# Mutating a nanobody against a Bacillus PRD domain-containing protein

The target was a PRD domain-containing protein from the Bacillus cereus group.

Target sequence: MIQEKLVVLRDSNTIDESVYGYAQATISLLKNNNIIKEDDEADGFITHLAMATERQRKGEAVDPMDSLVAEQIELDPNAKQAKQQWAEIAELSPISFHENELNFLYLHIITLLSNR

Starting nanobody, numbered sequentially like the target: EVQLVESGGGLVEAGGSLRLSCVASGLTSPSDVRAWFRQVPGQEREFVSHIIWRVNITYYADSVKGRFTISRDNAKNAMYLQMNELKPDDTAVYYCAAARDIAYSLGSEEAYDFWGQGTQVTVSS

Co-folded model of the target and the binder:
């Protein structure tokens, strides 16, 4: 699923080799930190991360998240851990992320941290 | 195969209330987002509300904020839309929609991969 998707994205030139490698390193980091047990648990997040990284390389911006949604993210019990996890993931990145991306990335990580 | 089934539509007088239901099957993503849209014939679908399923984070269009409440029953895999203080302008076919992943523009119909058949809501004056 996610591994096949990443290969398709790279082979179609939707993402380049460095973004592909970043996505793979992030999967490994999430497993090492016990955030996920299997790669496919992070399918949505890793897909989002790969596309967001490519967007930064192209200089493409997204609109900021709605402030009412962002406020709910800040209040989520997993918000602090998600930001801490993001700091580790961002260290692996080949490029810096525009601030408008951050709440979407936090939201994805919060969904990974949440109980079923 | 993802399936969404709406129910609960009907005829109601202005100022009244109605509760819509949407039962989902086959949607197993931890990042799933579910939404209500509505459509008046001859117009584009209009965003009503969405819920980020796993974390219960909700958002509403300005036109329904304070009158409509989206909620979930995780055990039944059911989404609800409680519609209070209904106005004739709320008359539309209401659609349940779902996406496997959190997208940037969750107010846009293009963000949603799966759609129900719709349920008619008619608000009489």
């Amino acid at each position: 699923m996610i591994q096949e998707k990443l290969v398709v994205l790279r082979d179609s030139n939707t993402i380049d080799e460095s973004v592909y490698g970043y996505a793979q390193a992030t999967i490994s980091l999430l497993k090492n930190n016990n955030i996920i047990k299997e790669d496919d648990e992070a399918d949505g997040f890793i897909t989002h991360l790969a596309m967001a990284t490519e967007r930064q390389r192209k200089g493409e911006a997204v609109d900021p998240m709605d402030s009412l949604v962002a406020e709910q993210i800040e209040l989520d019990p997993n918000a602090k851990q998600a930001k801490q996890q993001w700091a580790e993931i961002a260290e692996l990145s080949p490029i810096s992320f525009h601030e408008n991306e951050l709440n979407f990335l936090y939201l994805h990580i919060i969904t990974l941290l949440s109980n079923r | 195969e993802v399936q969404l089934v709406e129910s609960g539509g009907g005829l109601v007088e202005a100022g009244g209330s109605l509760r819509l239901s949407c039962v989902a099957s086959g949607l197993t993503s931890p990042s799933d987002v579910r939404a209500w849209f509505r459509q008046v014939p001859g117009q584009e679908r209009e965003f009503v509300s969405h819920i980020i399923w796993r974390v219960n984070i909700t958002y509403y269009a300005d036109s329904v904020k304070g009158r409509f409440t989206i909620s979930r029953d995780n055990a039944k895999n059911a989404m609800y839309l409680q519609m209070n203080e209904l106005k004739p302008d709320d008359t539309a076919v209401y659609y349940c929609a779902a996406a496997r992943d959190i997208a940037y523009s969750l107010g846009s119909e293009e963000a949603y991969d799966f759609w129900g058949q719709g349920t008619q809501v008619t608000v009489s004056s």

All structures and binding outcomes here were computed, and none was measured.

## 1. Ser31 to Arg, Val55 to Ile, Tyr59 to Val

This mutant was expected to be a much weaker binder than the starting nanobody, the first baseline, and could not be placed reliably. In the baseline's CDR2, Val55 lay against the target's Ile110 and Thr111, while Tyr59 hydrogen-bonded to target Asp66. Valine could not supply that bond, though the two enlarged side chains may also have mattered.

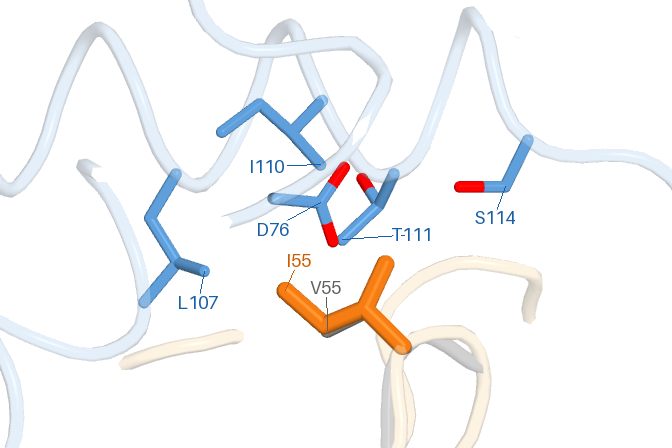
Val55 to Ile, overlaid on the baseline pose near target Ile110 and Thr111, with the old side chain gray, the new one orange and target residues blue. Here and below, any dashes link polar atoms that lie close in one sampled model; a bond that most other predictions lack is treated as absent in the text.

## 2. Ile57 to Ser, Thr58 to Ser, Tyr104 to Leu

Predicted binding was sharply reduced, with no dependable binding mode. Tyr104 in CDR3 had hydrogen-bonded to the target's His48, Arg55 and Glu101 and packed against its Val62 and Phe104. Leucine lacked both ring and hydroxyl, and serine at 57 removed bulk that had rested on target Gln72 and Ile73.

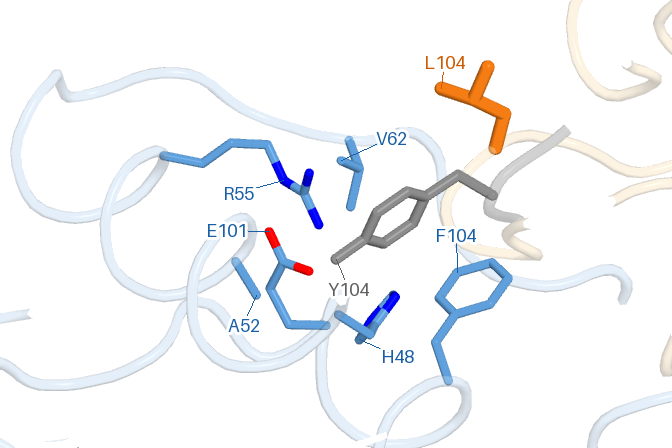
Tyr104 to Leu among target His48, Arg55, Glu101 and Phe104.

## 3. Arg100 to Lys, Asp101 to His, Ala103 to Ser

These CDR3 mutations were predicted to improve binding and became the baseline. Asp101 had touched only the target's Gly44, whereas histidine also reached its Asp43. Removing a negative charge near that aspartate plausibly helped, although the effect was not isolated. Binder position 100 still made no lasting contact, and 103 still only grazed target Phe104.

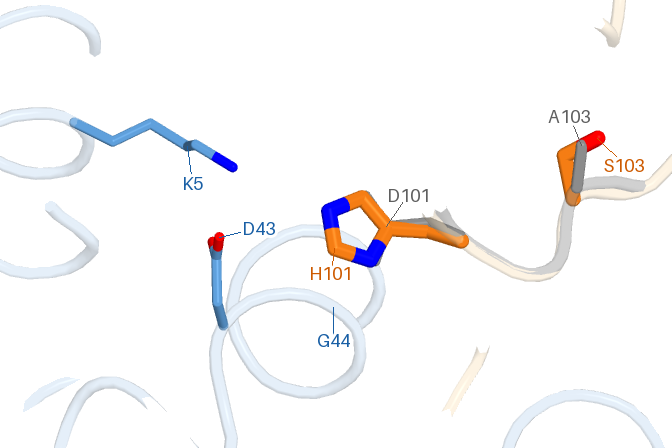
Asp101 to His and Ala103 to Ser, with target Asp43 and Gly44.

## 4. Ile57 to Gln, Tyr104 to His

The pair was expected to reduce affinity greatly, and the nanobody's position became uncertain. Glutamine put a polar group where Ile57 had met target Ile73. Histidine kept a ring at binder position 104, but perhaps one too small and polar to replace tyrosine.

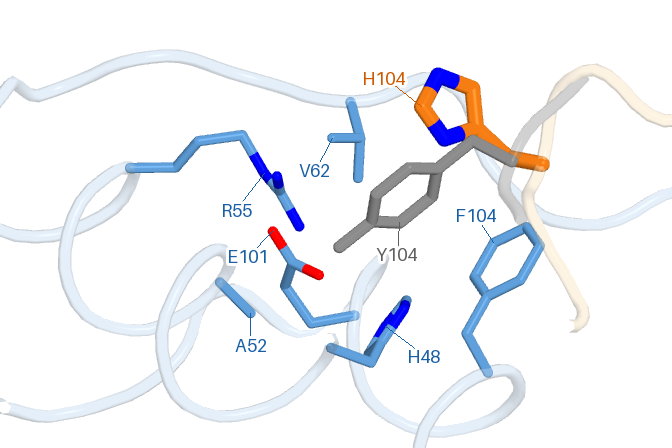
Tyr104 to His, overlaid on the baseline pose near target His48, Arg55 and Phe104.

## 5. Ser31 to Gln, Ile52 to Pro

Predicted binding fell steeply. In CDR1, Gln31 made hydrogen bonds to the backbone of target Glu41 and Gly44, where serine had made only glancing contact. However, Pro52 lost isoleucine's hold on target Leu107, which the binder's Ile57 picked up, and binder Val55 left target Thr111. Proline may have distorted CDR2 enough to outweigh the new bonds.

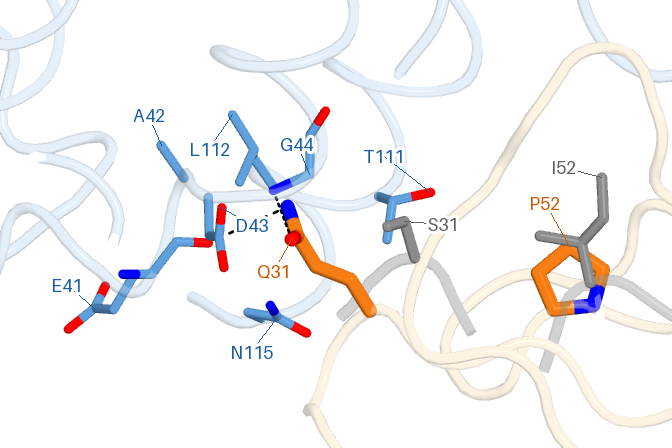
Ser31 to Gln and Ile52 to Pro, with target Glu41, Gly44 and Thr111.

## 6. Ile57 to Thr, Tyr104 to Val

A far weaker binder was expected, and no credible complex emerged. Both side chains shrank, probably leaving less surface against target Ile73 and Phe104. As in mutants 2 and 4, the two positions changed together, so their costs could not be separated.

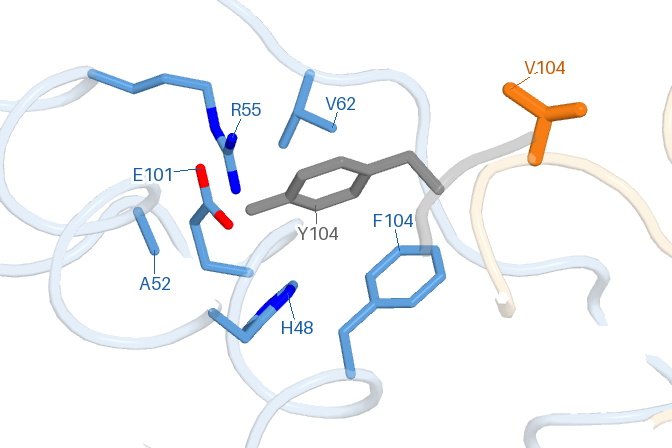
Tyr104 to Val beside target His48, Arg55, Val62 and Phe104.

## 7. Ser31 to Asp, Arg54 to Asn

This mutant was expected to be a stronger binder and was carried forward. Asp31 settled against the target's Thr111, which serine had only brushed, and binder Pro30 gained contact with target Leu112. Asn54 largely gave up arginine's contact with target Asn115, and binder Ile102 lost a backbone hydrogen bond to target His108. Closer seating of CDR1 may have more than compensated.

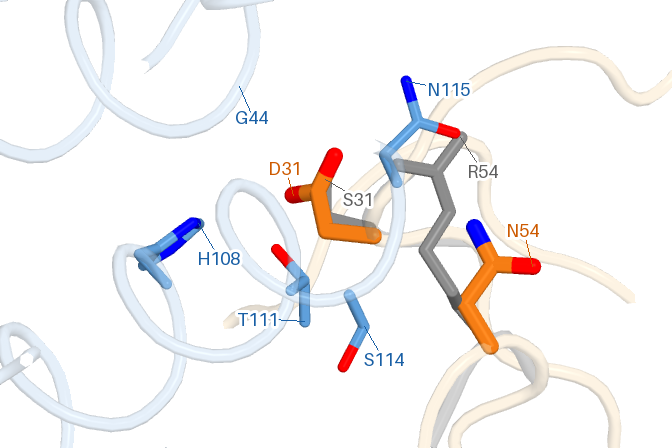
Arg54 to Asn and Ser31 to Asp, near target Thr111, Ser114 and Asn115.

## 8. Asp31 to Leu, His101 to Asp

These mutations were predicted to impair binding severely, leaving the pose unresolved. Leucine replaced the polar side chain at target Thr111, and aspartate restored a negative charge near target Asp43. The starting nanobody had docked with Asp101, so that reversion alone seemed an incomplete explanation.

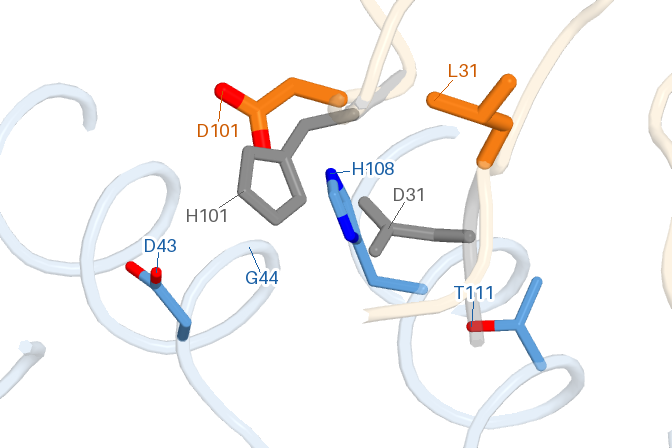
Asp31 to Leu and His101 to Asp, overlaid on the baseline pose near target Asp43, Gly44 and Thr111.

## 9. Ser105 to Asn, Gly107 to Ser

Predicted binding was improved, making this the baseline. Neither CDR3 position consistently touched the target before or after, so contacts did not explain the gain. Replacing a flexible glycine might have steadied the loop.

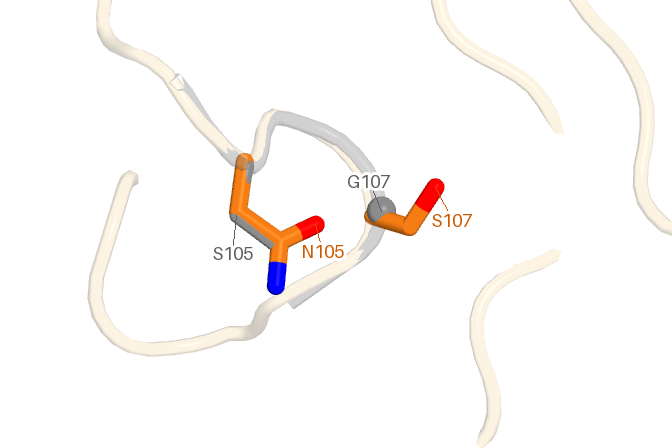
Ser105 to Asn and Gly107 to Ser, with no target residue near enough to draw.

## 10. Pro30 to Tyr, His101 to Arg, Ile102 to Asn

The trio was expected to reduce affinity drastically and gave no trustworthy pose. Pro30 had rested on target Leu112 and Asn115, His101 on target Asp43 and Gly44, and Ile102 on target Leu107. Arginine might have suited the aspartate, but asparagine was a poor match for leucine, and tyrosine was much bulkier than proline.

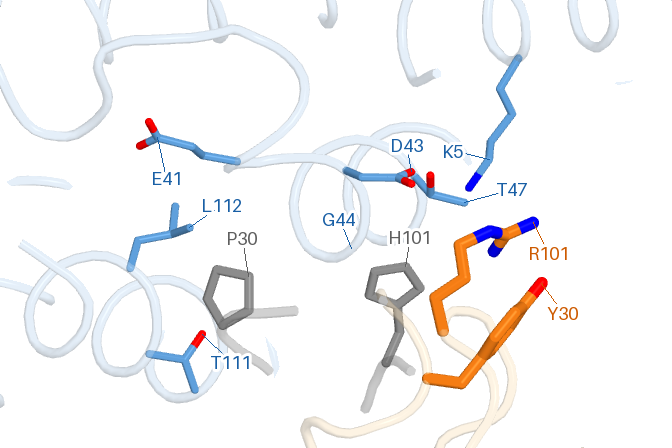
His101 to Arg and Pro30 to Tyr, overlaid on the baseline pose near target Asp43, Gly44 and Leu112.

## 11. Pro30 to Gln, Asp31 to Tyr

A weaker binder was expected. Both CDR1 positions lost their grip on the target, including its Thr111 and Leu112, and binder Val55 also left Thr111. Hydrogen bonds gained from binder Asn54 to target Asn115, and from the binder's Ile102 backbone to target His108, apparently did not make up for the lost packing.

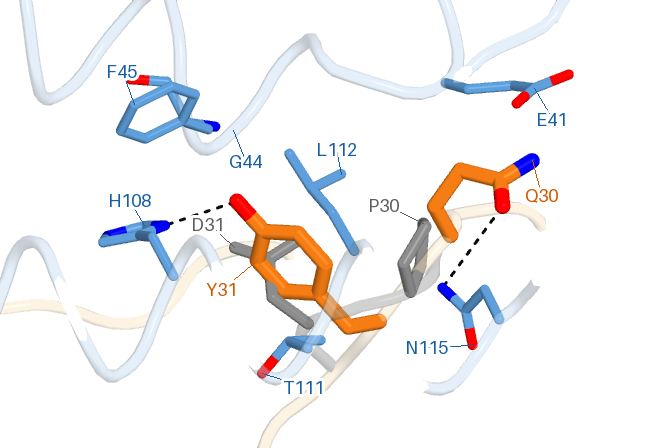
Asp31 to Tyr and Pro30 to Gln, near target Thr111, Leu112 and Asn115.

## 12. Ile57 to Trp, Tyr59 to Thr

Predicted binding was greatly reduced. Trp57 kept isoleucine's contacts, spread onto target Val69, Leu107 and Ile110, and hydrogen-bonded to target Asp76. Yet Thr59 scarcely reached the target's Asp66 and Val69, losing tyrosine's hydrogen bond, and binder Val55 came off target Ile110. The large indole may have gained its contacts at a neighbor's expense.

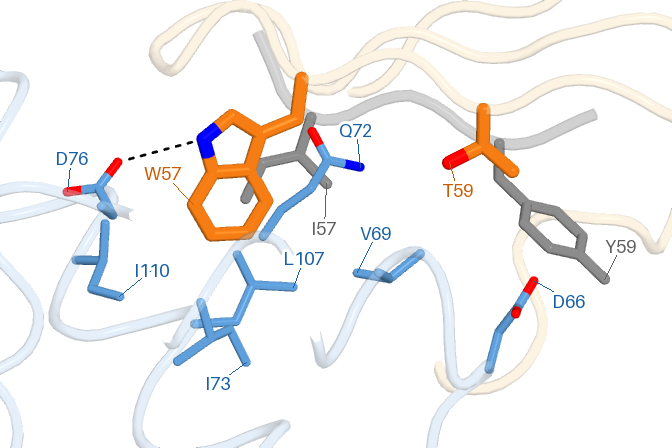
Ile57 to Trp and Tyr59 to Thr, with target Asp66, Val69, Ile73 and Asp76.

## 13. Pro30 to Val, Ile52 to Leu, Tyr59 to His

This combination was predicted to impair binding. Val30 added contacts with target Glu41 and Thr111, and Leu52 stayed on target Leu107. His59 kept tyrosine's packing but not its hydrogen bond to target Asp66, while binder Ile57 slipped off target Ile73. The CDR2 losses may have outweighed the CDR1 gains.

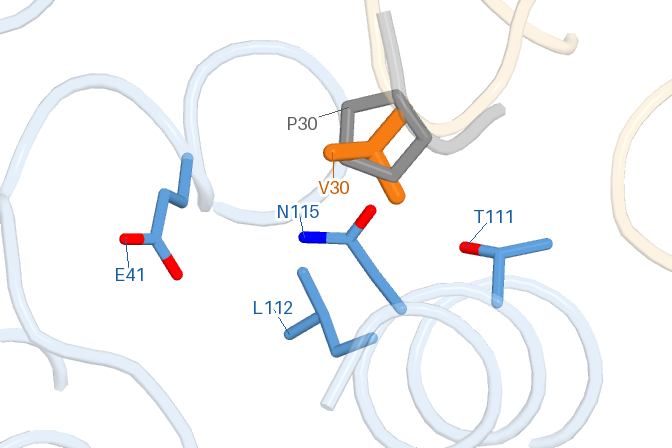
Pro30 to Val beside target Glu41, Thr111, Leu112 and Asn115.

## 14. Ile52 to Met, Thr58 to Asn, Tyr59 to Phe

The mutant was expected to be a much weaker binder. Met52 still met target Leu107, and Asn58 kept the backbone hydrogen bond to target Gln72. Phe59 stayed in place without a hydroxyl for target Asp66, and binder Pro30 lost target Leu112. These modest changes did not fully explain so large a drop.

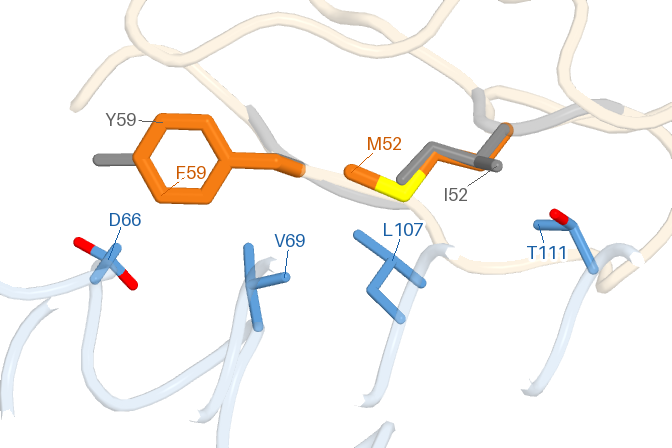
Tyr59 to Phe and Ile52 to Met, with target Asp66, Val69 and Leu107.

## 15. Tyr59 to Lys, Tyr104 to Phe

Predicted binding was essentially unchanged, and the baseline stayed. Phe104 on the binder lost all of tyrosine's hydrogen bonds and its contact with target His48, but still packed against the target's Arg55, Val62 and Phe104. This suggested that the ring mattered more than the hydroxyl. Lys59 remained against target Asp66 and Val69, where its positive charge may have offset the lost hydrogen bond.

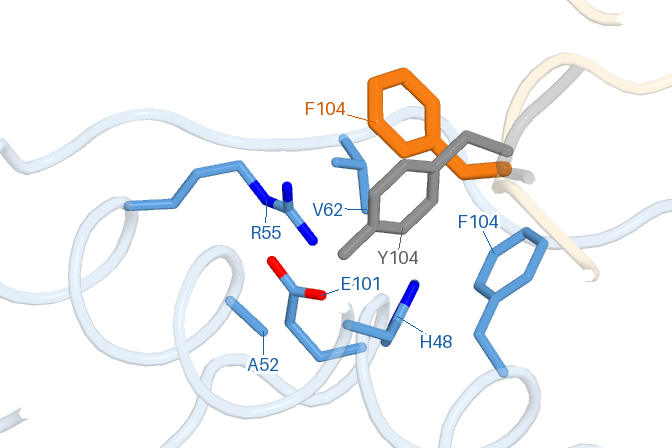
Tyr104 to Phe among target His48, Arg55, Val62 and Phe104.

## 16. Thr58 to Ile, Tyr104 to Arg

These mutations were expected to reduce affinity substantially. Ile58 preserved the backbone bond to target Gln72. Arg104 formed a salt bridge with target Glu101 and hydrogen-bonded to the target's Asp63 backbone, but left its Val62 and sat close to its positively charged Arg55. Repulsion there may have shifted the nanobody, whose Pro30, Asp31 and His101 each lost packing.

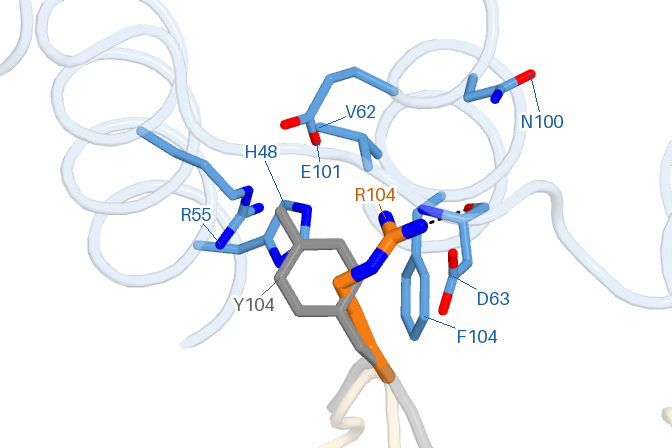
Tyr104 to Arg near target Arg55, Asp63 and Glu101.

## 17. Pro30 to Arg, Asp31 to Ser

Predicted binding was reduced. Arg30 gained a salt bridge to target Glu41 and a hydrogen bond to the target's Leu112 backbone, but lost proline's contact with target Asn115. Ser31 only skimmed target Thr111. The new polar links seemed not to repay the loss of the proline and aspartate pair.

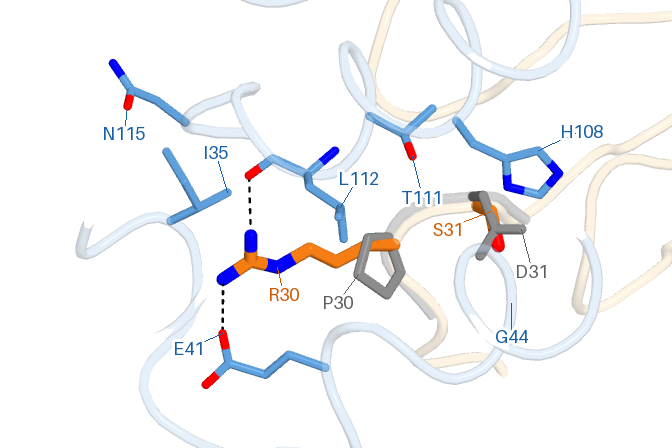
Pro30 to Arg and Asp31 to Ser, with target Glu41, Thr111 and Leu112.

## What the predictions favor

Mutant 9 was the best design, with a confidently modelled interface and far better predicted binding than the start. It carried Asp31, Asn54, Lys100, His101, Ser103, Asn105 and Ser107.

Final nanobody: EVQLVESGGGLVEAGGSLRLSCVASGLTSPDDVRAWFRQVPGQEREFVSHIIWNVNITYYADSVKGRFTISRDNAKNAMYLQMNELKPDDTAVYYCAAAKHISYNLSSEEAYDFWGQGTQVTVSS

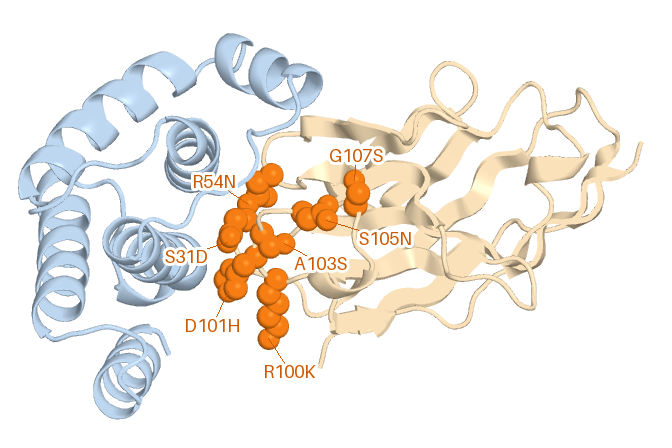
The final complex, with the target pale blue, the nanobody pale orange and side chains that differ from the start as orange spheres.

Since mutations came in groups, preferences at single positions remained inferences. In CDR3, the predictions favored tyrosine, or possibly phenylalanine, at 104 against the target's Arg55, Val62 and Phe104. They also favored histidine at 101 beside target Asp43 and hydrophobic Ile102 on target Leu107.

In CDR2, they favored branched hydrophobic side chains at 52, 55 and 57, covering the target's Leu107, Ile110 and Ile73. Position 58 bonded to target Gln72 through its backbone, while 59 suited tyrosine, or perhaps lysine, facing target Asp66. In CDR1, compact Pro30 and Asp31 fitted against target Leu112 and Thr111.

The changes to avoid, judging by the models, were small or positively charged residues at binder position 104, short ones at 59, polar or very large ones at 57, proline at 52, and bulk at 30 and 31. New hydrogen bonds and salt bridges did not rescue predicted binding when existing packing was lost.